Client: The target is the Rho-binding antiterminator from Hymenobacteraceae: MSKAYKPIDPAFHSELEQLVAKRVGARLQFFTDIHEFITRFGTLKELVTRGEEEYLILSTGEEIRLDRIVRIDDKPAPGYDEEYFKCDIGR

The starting antibody Fv, numbered sequentially along each chain, is: VH: EVQLVESGGGLVQPGGSLRLSCAASGFTFSTSFMHWVRQAPGKGLEWVASIFVYDNLTSYADSVKGRFTISADTSKNTAYLQMNSLRAEDTAVYYCARSYYDLPTFDFKSQLDYWGQGTLVTVSS VL: DIQMTQSPSSLSASVGDRVTITCRASQSIISNEFAWYQQKPGKAPKLLIYSAKKLQSGVPSRFSGSRSGTDFTLTISSLQPEDFATYYCQQLDHLGRYTFGQGTKVELK

In silico complex, binder last:
């Protein structure tokens, strides 16, 4: 069951707008709607609003809901710093 | 059938430069991912660089960042590795490899399913 | 950087033996972008297992892969003469970088 959309941090949104305006190519990591962790590559083409949800459109045509973005190149989205990835699954 | 053929290896002095080529056939090169992986004599595999040919997007291992440049020429179906400021620790067999990508479905498979034969680079005084 | 610690570094085995090789990731891995490769002397690596447990086309069914948390295992259920080789694990990490284990050499006892 996919989670309801949560608007992202406004500063992060502004960063995305700048990257899209510059047509930045990037490595992106995000979760799918079934919580699968995905790495993709592409140029950040467009931000699109669909109802209450907002999506990043890649040059490849793939659409990524903004609240599922984990990392763009070496910059983690808010809440996904290096400590997030160092979480010990076994504790 | 997918084929990858590396060329351009040889002996070079420290601080020198060399360009490797990887001629590709048997798949859609213009939307593929291409990689360079090296293996020092008697050692394991080390990833060097990758390129998403469609967008010309590159990534590099920290050990080569700033010295090596991966590129692609879709008119020749060829990937390149330009190696500058070479060091003795860059001595290795250099393999090119690919990852599957299908643009219409966004199906990216990160594994390196096809490899070339390798080309030897020796950096020595 | 995520490091892959592969064990053992070498092993000796006989034809027919069950062989198990393990890779441990230094950090939690959210994805299954993980593979196993076989390499014989003087040859390029050959893909065996992808997505942690999926068998590559043309690879014998005696090869299998599994995952438990950060531990990834390659198993050869009944070692054959052509399986004496060096084996490498590999992942695509959360930074989008490819990382290989150090390798495991499987030798005839």
């Amino acid at each position: 069951m996919s989670k309801a959309y949560k608007p992202i941090d406004p500063a992060f949104h502004s960063e995305l707008e700048q990257l899209v305006a510059k047509r930045v190519g990037a490595r992106l990591q995000f979760f799918t709607d079934i919580h699968e962790f995905i790495t993709r590559f592409g140029t950040l083409k467009e931000l699109v609003t669909r109802g209450e949800e907002e999506y990043l459109i890649l040059s490849t045509g793939e659409e990524i809901r903004l609240d599922r973005i984990v990392r763009i190149d070496d910059k983690p989205a808010p809440g996904y710093d290096e400590e997030y990835f160092k979480c010990d699954i076994g504790r | 059938e997918v084929q990858l053929v590396e060329s351009g290896g040889g002996l070079v002095q420290p601080g020198g430069s060399l360009r490797l080529s990887c001629a590709a056939s048997g798949f859609t090169f213009s939307t593929s991912f291409m990689h360079w992986v090296r293996q020092a004599p008697g050692k394991g595999l080390e990833w060097v660089a990758s390129i998403f040919v469609y967008d010309n997007l590159t990534s590099y291992a920290d050990s080569v960042k700033g010295r090596f440049t991966i590129s692609a020429d879709t008119s020749k179906n060829t990937a390149y590795l330009q190696m500058n400021s070479l060091r003795a620790e860059d001595t290795a067999v250099y393999y090119c490899a690919r990852s599957y990508y299908d643009l219409p479905t966004f199906d990216f498979k990160s594994q390196l399913d096809y490899w070339g034969q390798g080309t030897l680079v020796t950096v020595s005084s | 950087d995520i490091q892959m610690t592969q064990s053992p570094s070498s092993l000796s085995a006989s034809v027919g033996d069950r062989v198990t090789i393990t890779c441990r990731a230094s950090q939690s891995i959210i994805s299954n972008e993980f593979a196993w490769y076989q390499q014989k002397p003087g040859k390029a690596p050959k893909l065996l297992i992808y997505s942690a447990k999926k068998l590559q086309s043309g690879v014998p069914s005696r090869f299998s892969g599994s995952r438990s948390g950060t531990d990834f295992t390659l198993t050869i259920s009944s070692l054959q003469p052509e399986d004496f080789a060096t084996y490498y694990c590999q992942q695509l990490d959360h930074l989008g970088r490819y990382t290989f284990g150090q390798g495991t050499k499987v030798e005839l006892k």

Consultant: All structures and outcomes here come from a model's predictions, with nothing measured in a lab.

Client: What does light-chain S28Y/L95I do?

Consultant: By the model, this variant is more likely to bind, and it becomes the parent sequence. In CDR-L1, S28 only grazes target F85, C87 and I89, while the larger tyrosine rests against target D88. In CDR-L3, I95 loses the leucine's backbone hydrogen bond to target R27 and its packing on R71. Light-chain D93 and H94 also lose backbone bonds to target Q29. The tyrosine contact may outweigh these losses, but neither mutation is tested alone.

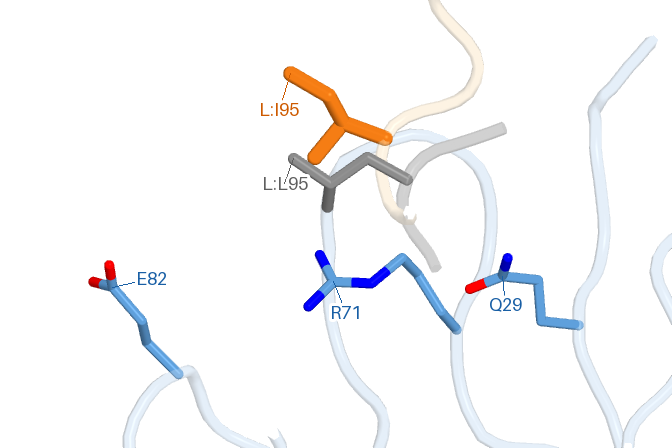
Light-chain L95I near target Q29, R71 and E82, with the old side chain gray, the new one orange and target residues blue. Throughout, dashed lines are the polar contacts of just the one model drawn; the discussion ignores those that don't recur across predictions.

Client: What about heavy-chain L103M?

Consultant: The predicted chance of binding hardly moves, so the parent sequence stays. Leucine and methionine both lie against target T60 from CDR-H3, plausibly doing the same hydrophobic job.

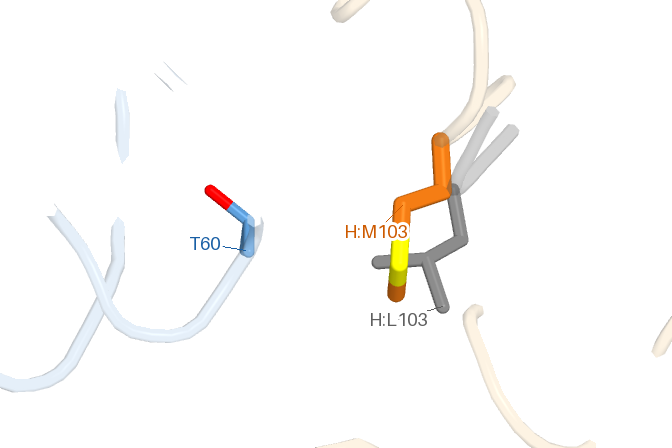
Heavy-chain L103M beside target T60.

Client: And heavy-chain F106Y with light-chain I30G?

Consultant: The model finds this pair less likely to bind, and it is dropped. In CDR-H3, Y106 keeps the backbone bond to target R40 and adds a hydrogen bond to the G61 backbone, but loses T60. In CDR-L1, glycine gives up the isoleucine's packing on target F37, F85 and I89. Uncovering that hydrophobic patch could be the cost, despite new light-chain contacts with target F85 and D74, though the tyrosine may also contribute.

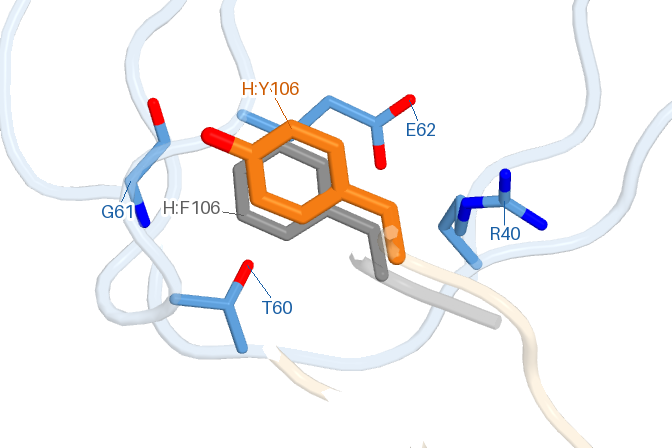
Heavy-chain F106Y with target R40, T60, G61 and E62.

Client: How does heavy-chain F108P fare?

Consultant: Binding becomes less likely by the model, so F108 stays. This CDR-H3 phenylalanine sits against target F41. Proline touches both R40 and F41, and heavy-chain T105 gains a backbone bond to R40, so the contacts don't explain the decline. Proline may constrain the loop unfavorably.

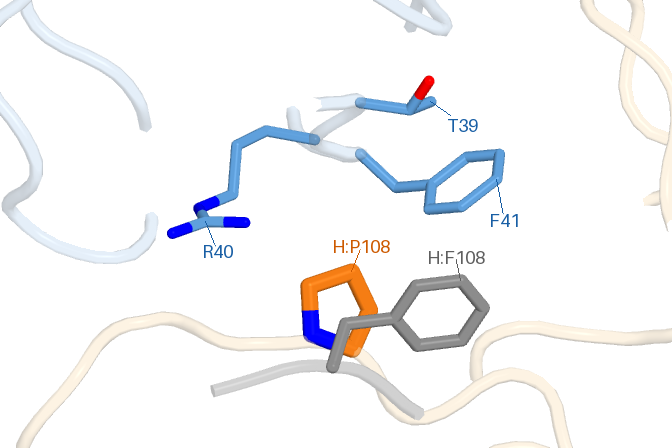
Heavy-chain F108P near target T39, R40 and F41.

Client: Suppose we combine heavy-chain L57R and light-chain L92Y?

Consultant: That variant is far less likely to bind, by the model, and is set aside. L57 in CDR-H2 covers target G25, F41 and G42, while L92 in CDR-L3 has no consistent contact in the parent sequence. The variant cannot be placed reliably on the target. A charged arginine may suit that nonpolar surface poorly, or the tyrosine may crowd its surroundings.

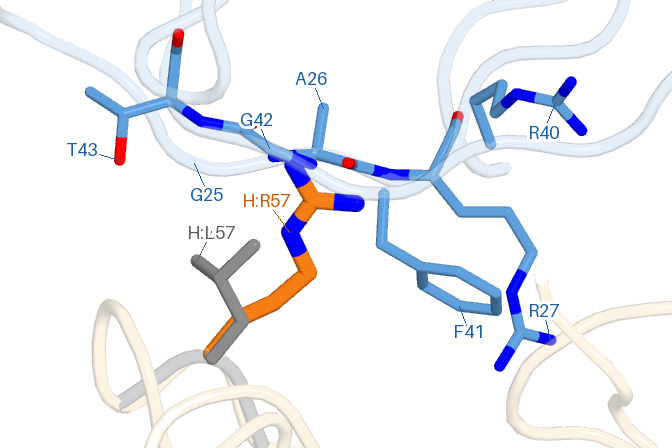
Heavy-chain L57R, laid onto the earlier design's pose, near target G25, F41, G42 and T43.

Client: What happens with heavy-chain D55S/L57V?

Consultant: The predicted likelihood of binding falls sharply, and the parent sequence is unchanged. In CDR-H2, D55 hydrogen bonds to target S59 and to both the side chain and backbone of T43. The new pose is too uncertain to read. Serine lacks the carboxylate and valine has less reach than leucine, so either could undermine this loop's grip.

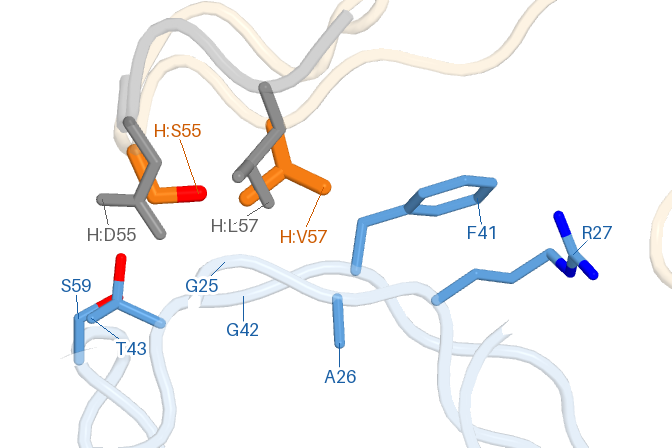
Heavy-chain D55S/L57V near target G25, F41, G42, T43 and S59.

Client: And heavy-chain L57M with light-chain I95M?

Consultant: By the model, these make binding less likely, and neither is kept. Heavy-chain M57 retains target G25 and F41 but trades G42 for A26. Light-chain M95 reaches target D73 and D74, where isoleucine only brushes R27 and R71. Flexible methionines may cost more to hold in place, but the contacts don't show which is responsible.

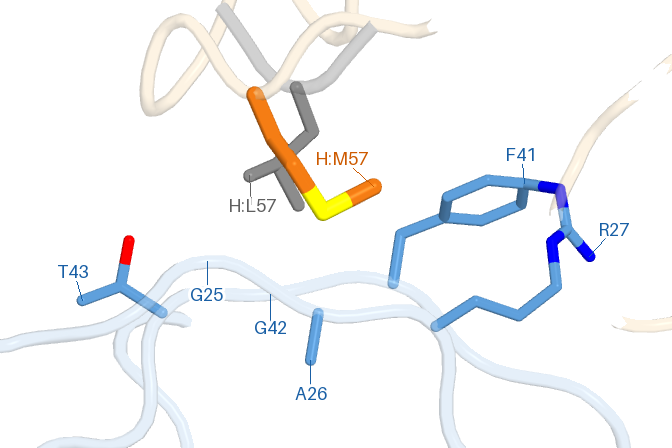
Heavy-chain L57M near target G25, A26, F41 and G42.

Client: What does light-chain E33Y do?

Consultant: It leaves the antibody much less likely to bind in the model, so E33 stays. This CDR-L1 glutamate hydrogen bonds to target T39, and with tyrosine no dependable pose emerges. As a lone mutation, it suggests that the site needs the carboxylate, cannot accommodate a ring, or both.

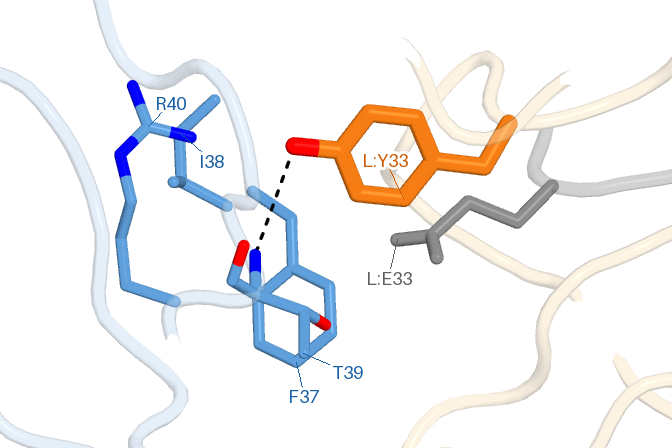
Light-chain E33Y near target F37, I38, T39 and R40.

Client: How about heavy-chain L57I?

Consultant: The model rates it about as likely to bind as the parent sequence, which stands. Isoleucine keeps target G25, F41 and G42 and adds A26. Light-chain H94 and I95 also pick up target F85 and R71, without evident benefit. A branched hydrophobic side chain of leucine's size seems sufficient here.

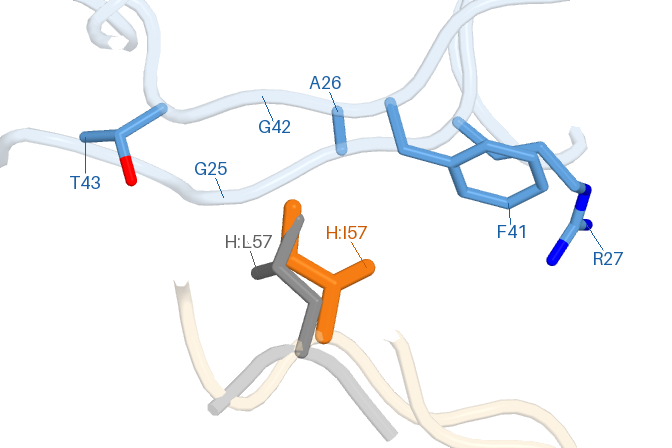
Heavy-chain L57I near target G25, A26, F41 and G42.

Client: And light-chain I30Y?

Consultant: Predicted binding is essentially unchanged, and the mutation is not adopted. Tyrosine keeps the isoleucine's contacts with target F37 and F85 but loses I89. This aromatic patch apparently accepts a ring without rewarding it.

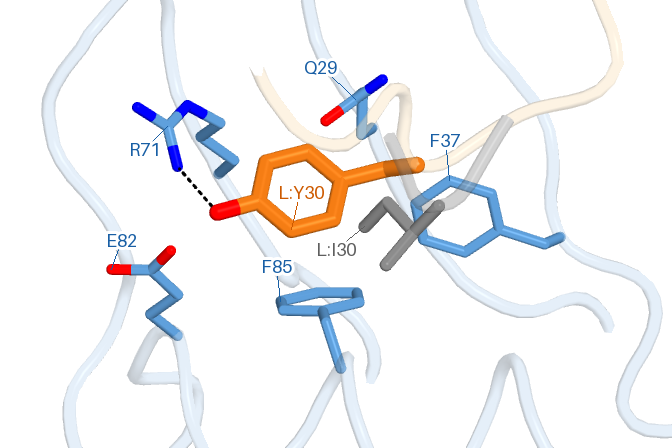
Light-chain I30Y, with the old binder laid onto the new pose, near target Q29, F37 and F85.

Client: What about light-chain I30F?

Consultant: Binding is no more or less likely by the model, so the parent sequence holds. Phenylalanine keeps target F37 and F85, loses I89, and spreads onto F31, Y84 and D88. Touching more of the target does not necessarily improve the prediction.

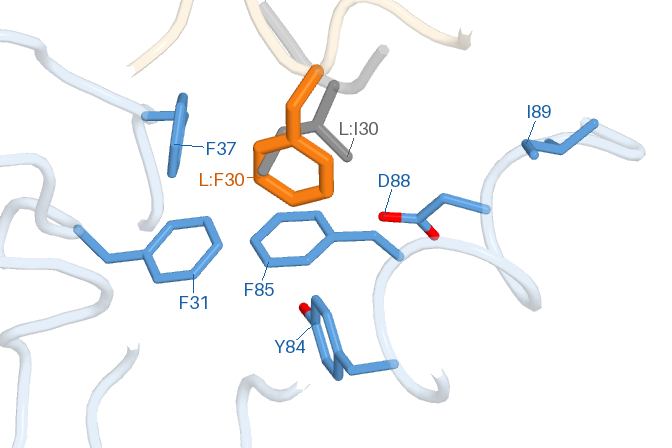
Light-chain I30F among target F31, F37, Y84, F85, D88 and I89.

Client: What comes of heavy-chain L103M with light-chain I30L?

Consultant: The model makes this variant more likely to bind, and both mutations enter the parent sequence. Heavy-chain M103 meets target T60 as leucine does, while light-chain L30 keeps F37 and lets go of F85 and I89. Since L103M alone makes little difference, the gain probably comes from I30L or from the pairing. The contacts themselves don't account for it.

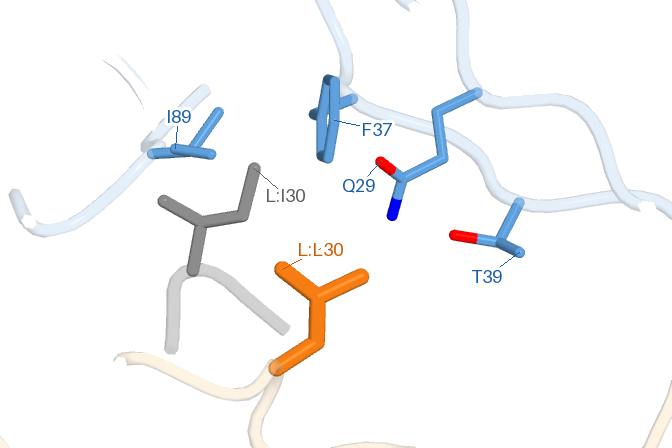
Light-chain I30L, with the old binder laid onto the new pose, near target Q29, F37, T39 and I89.

Client: And heavy-chain F108M?

Consultant: This one is far more likely to bind, by the model, and becomes the parent sequence. F108 has no stable target contact by this stage, whereas methionine settles against target R40 and F41. That comes despite heavy-chain Y54 losing target S59 and M103 losing T60. Proline reaches R40 and F41 too and does poorly, so proximity is not enough. Methionine's flexible hydrophobic side chain may fit there without straining the loop.

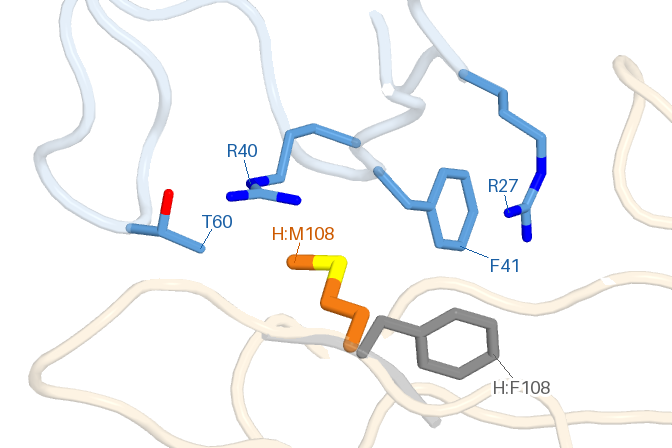
Heavy-chain F108M near target R27, R40, F41 and T60.

Client: What about heavy-chain Y54M with light-chain D93L?

Consultant: The modelled chance of binding drops steeply, and the pair is discarded. Y54 in CDR-H2 leans on target T60, and D93 in CDR-L3 only skims R27. The variant has no trustworthy pose. Losing the ring could matter, as could losing a negative charge near that arginine.

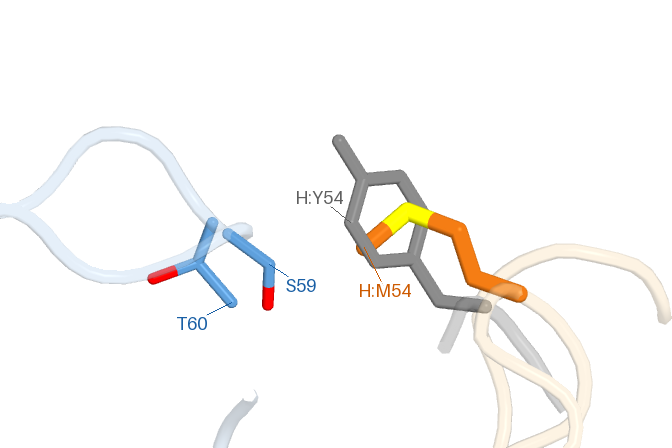
Heavy-chain Y54M, laid onto the earlier design's pose, near target S59 and T60.

Client: And heavy-chain F106L with light-chain D93N?

Consultant: The model judges this variant far less likely to bind, so the parent sequence stays. F106 lies across target R40, T60, G61 and E62, with a backbone bond to R40, and leucine may not cover that surface. No reliable pose is available to check. Both variants that remove the light-chain D93 charge fare badly, hinting that it matters despite its faint contact, but each carries another mutation.

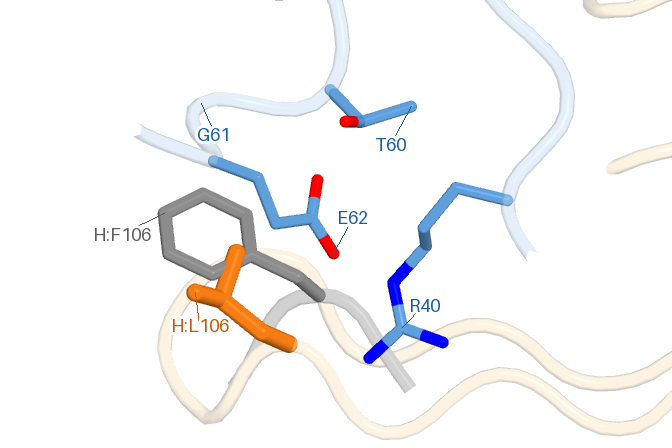
Heavy-chain F106L with target R40, T60, G61 and E62.

Client: Which design comes out best overall?

Consultant: The one with heavy-chain L103M/F108M and light-chain S28Y/I30L/L95I. By the model, it is far more likely to bind than the starting antibody, and its interface is confidently predicted.

Its sequence is: VH: EVQLVESGGGLVQPGGSLRLSCAASGFTFSTSFMHWVRQAPGKGLEWVASIFVYDNLTSYADSVKGRFTISADTSKNTAYLQMNSLRAEDTAVYYCARSYYDMPTFDMKSQLDYWGQGTLVTVSS VL: DIQMTQSPSSLSASVGDRVTITCRASQYILSNEFAWYQQKPGKAPKLLIYSAKKLQSGVPSRFSGSRSGTDFTLTISSLQPEDFATYYCQQLDHIGRYTFGQGTKVELK

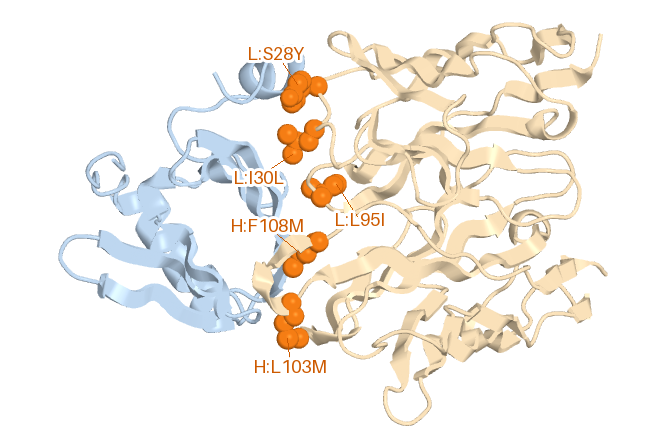
The whole final complex, with the target pale blue, the binder pale orange and side chains that differ from the start as orange spheres.

Client: So what does this target want from a binder?

Consultant: The predictions favor hydrophobic cover over target F41, from heavy-chain F33, F52, L57 and M108, and around T60, from heavy-chain F52, Y54, Y101 and F106. Methionine at heavy-chain 108 gives the clearest single gain, while 57 takes leucine or isoleucine. They also favor keeping heavy-chain D55 for its hydrogen bonds to target T43 and S59.

On the light chain, they favor a sizeable hydrophobic residue at 30 against target F37, with leucine in the best design and no gain from rings. Light-chain Y28 meets target I89, while H94 and I95 engage R71, D73 and D74. Light-chain E33 is worth keeping and, less certainly, so is D93.

The predictions most clearly disfavor proline at heavy-chain 108 and tyrosine at light-chain 33. Glycine at light-chain 30, arginine at heavy-chain 57, and replacing heavy-chain Y54, D55 or F106 also look risky, though that evidence comes only from paired mutations.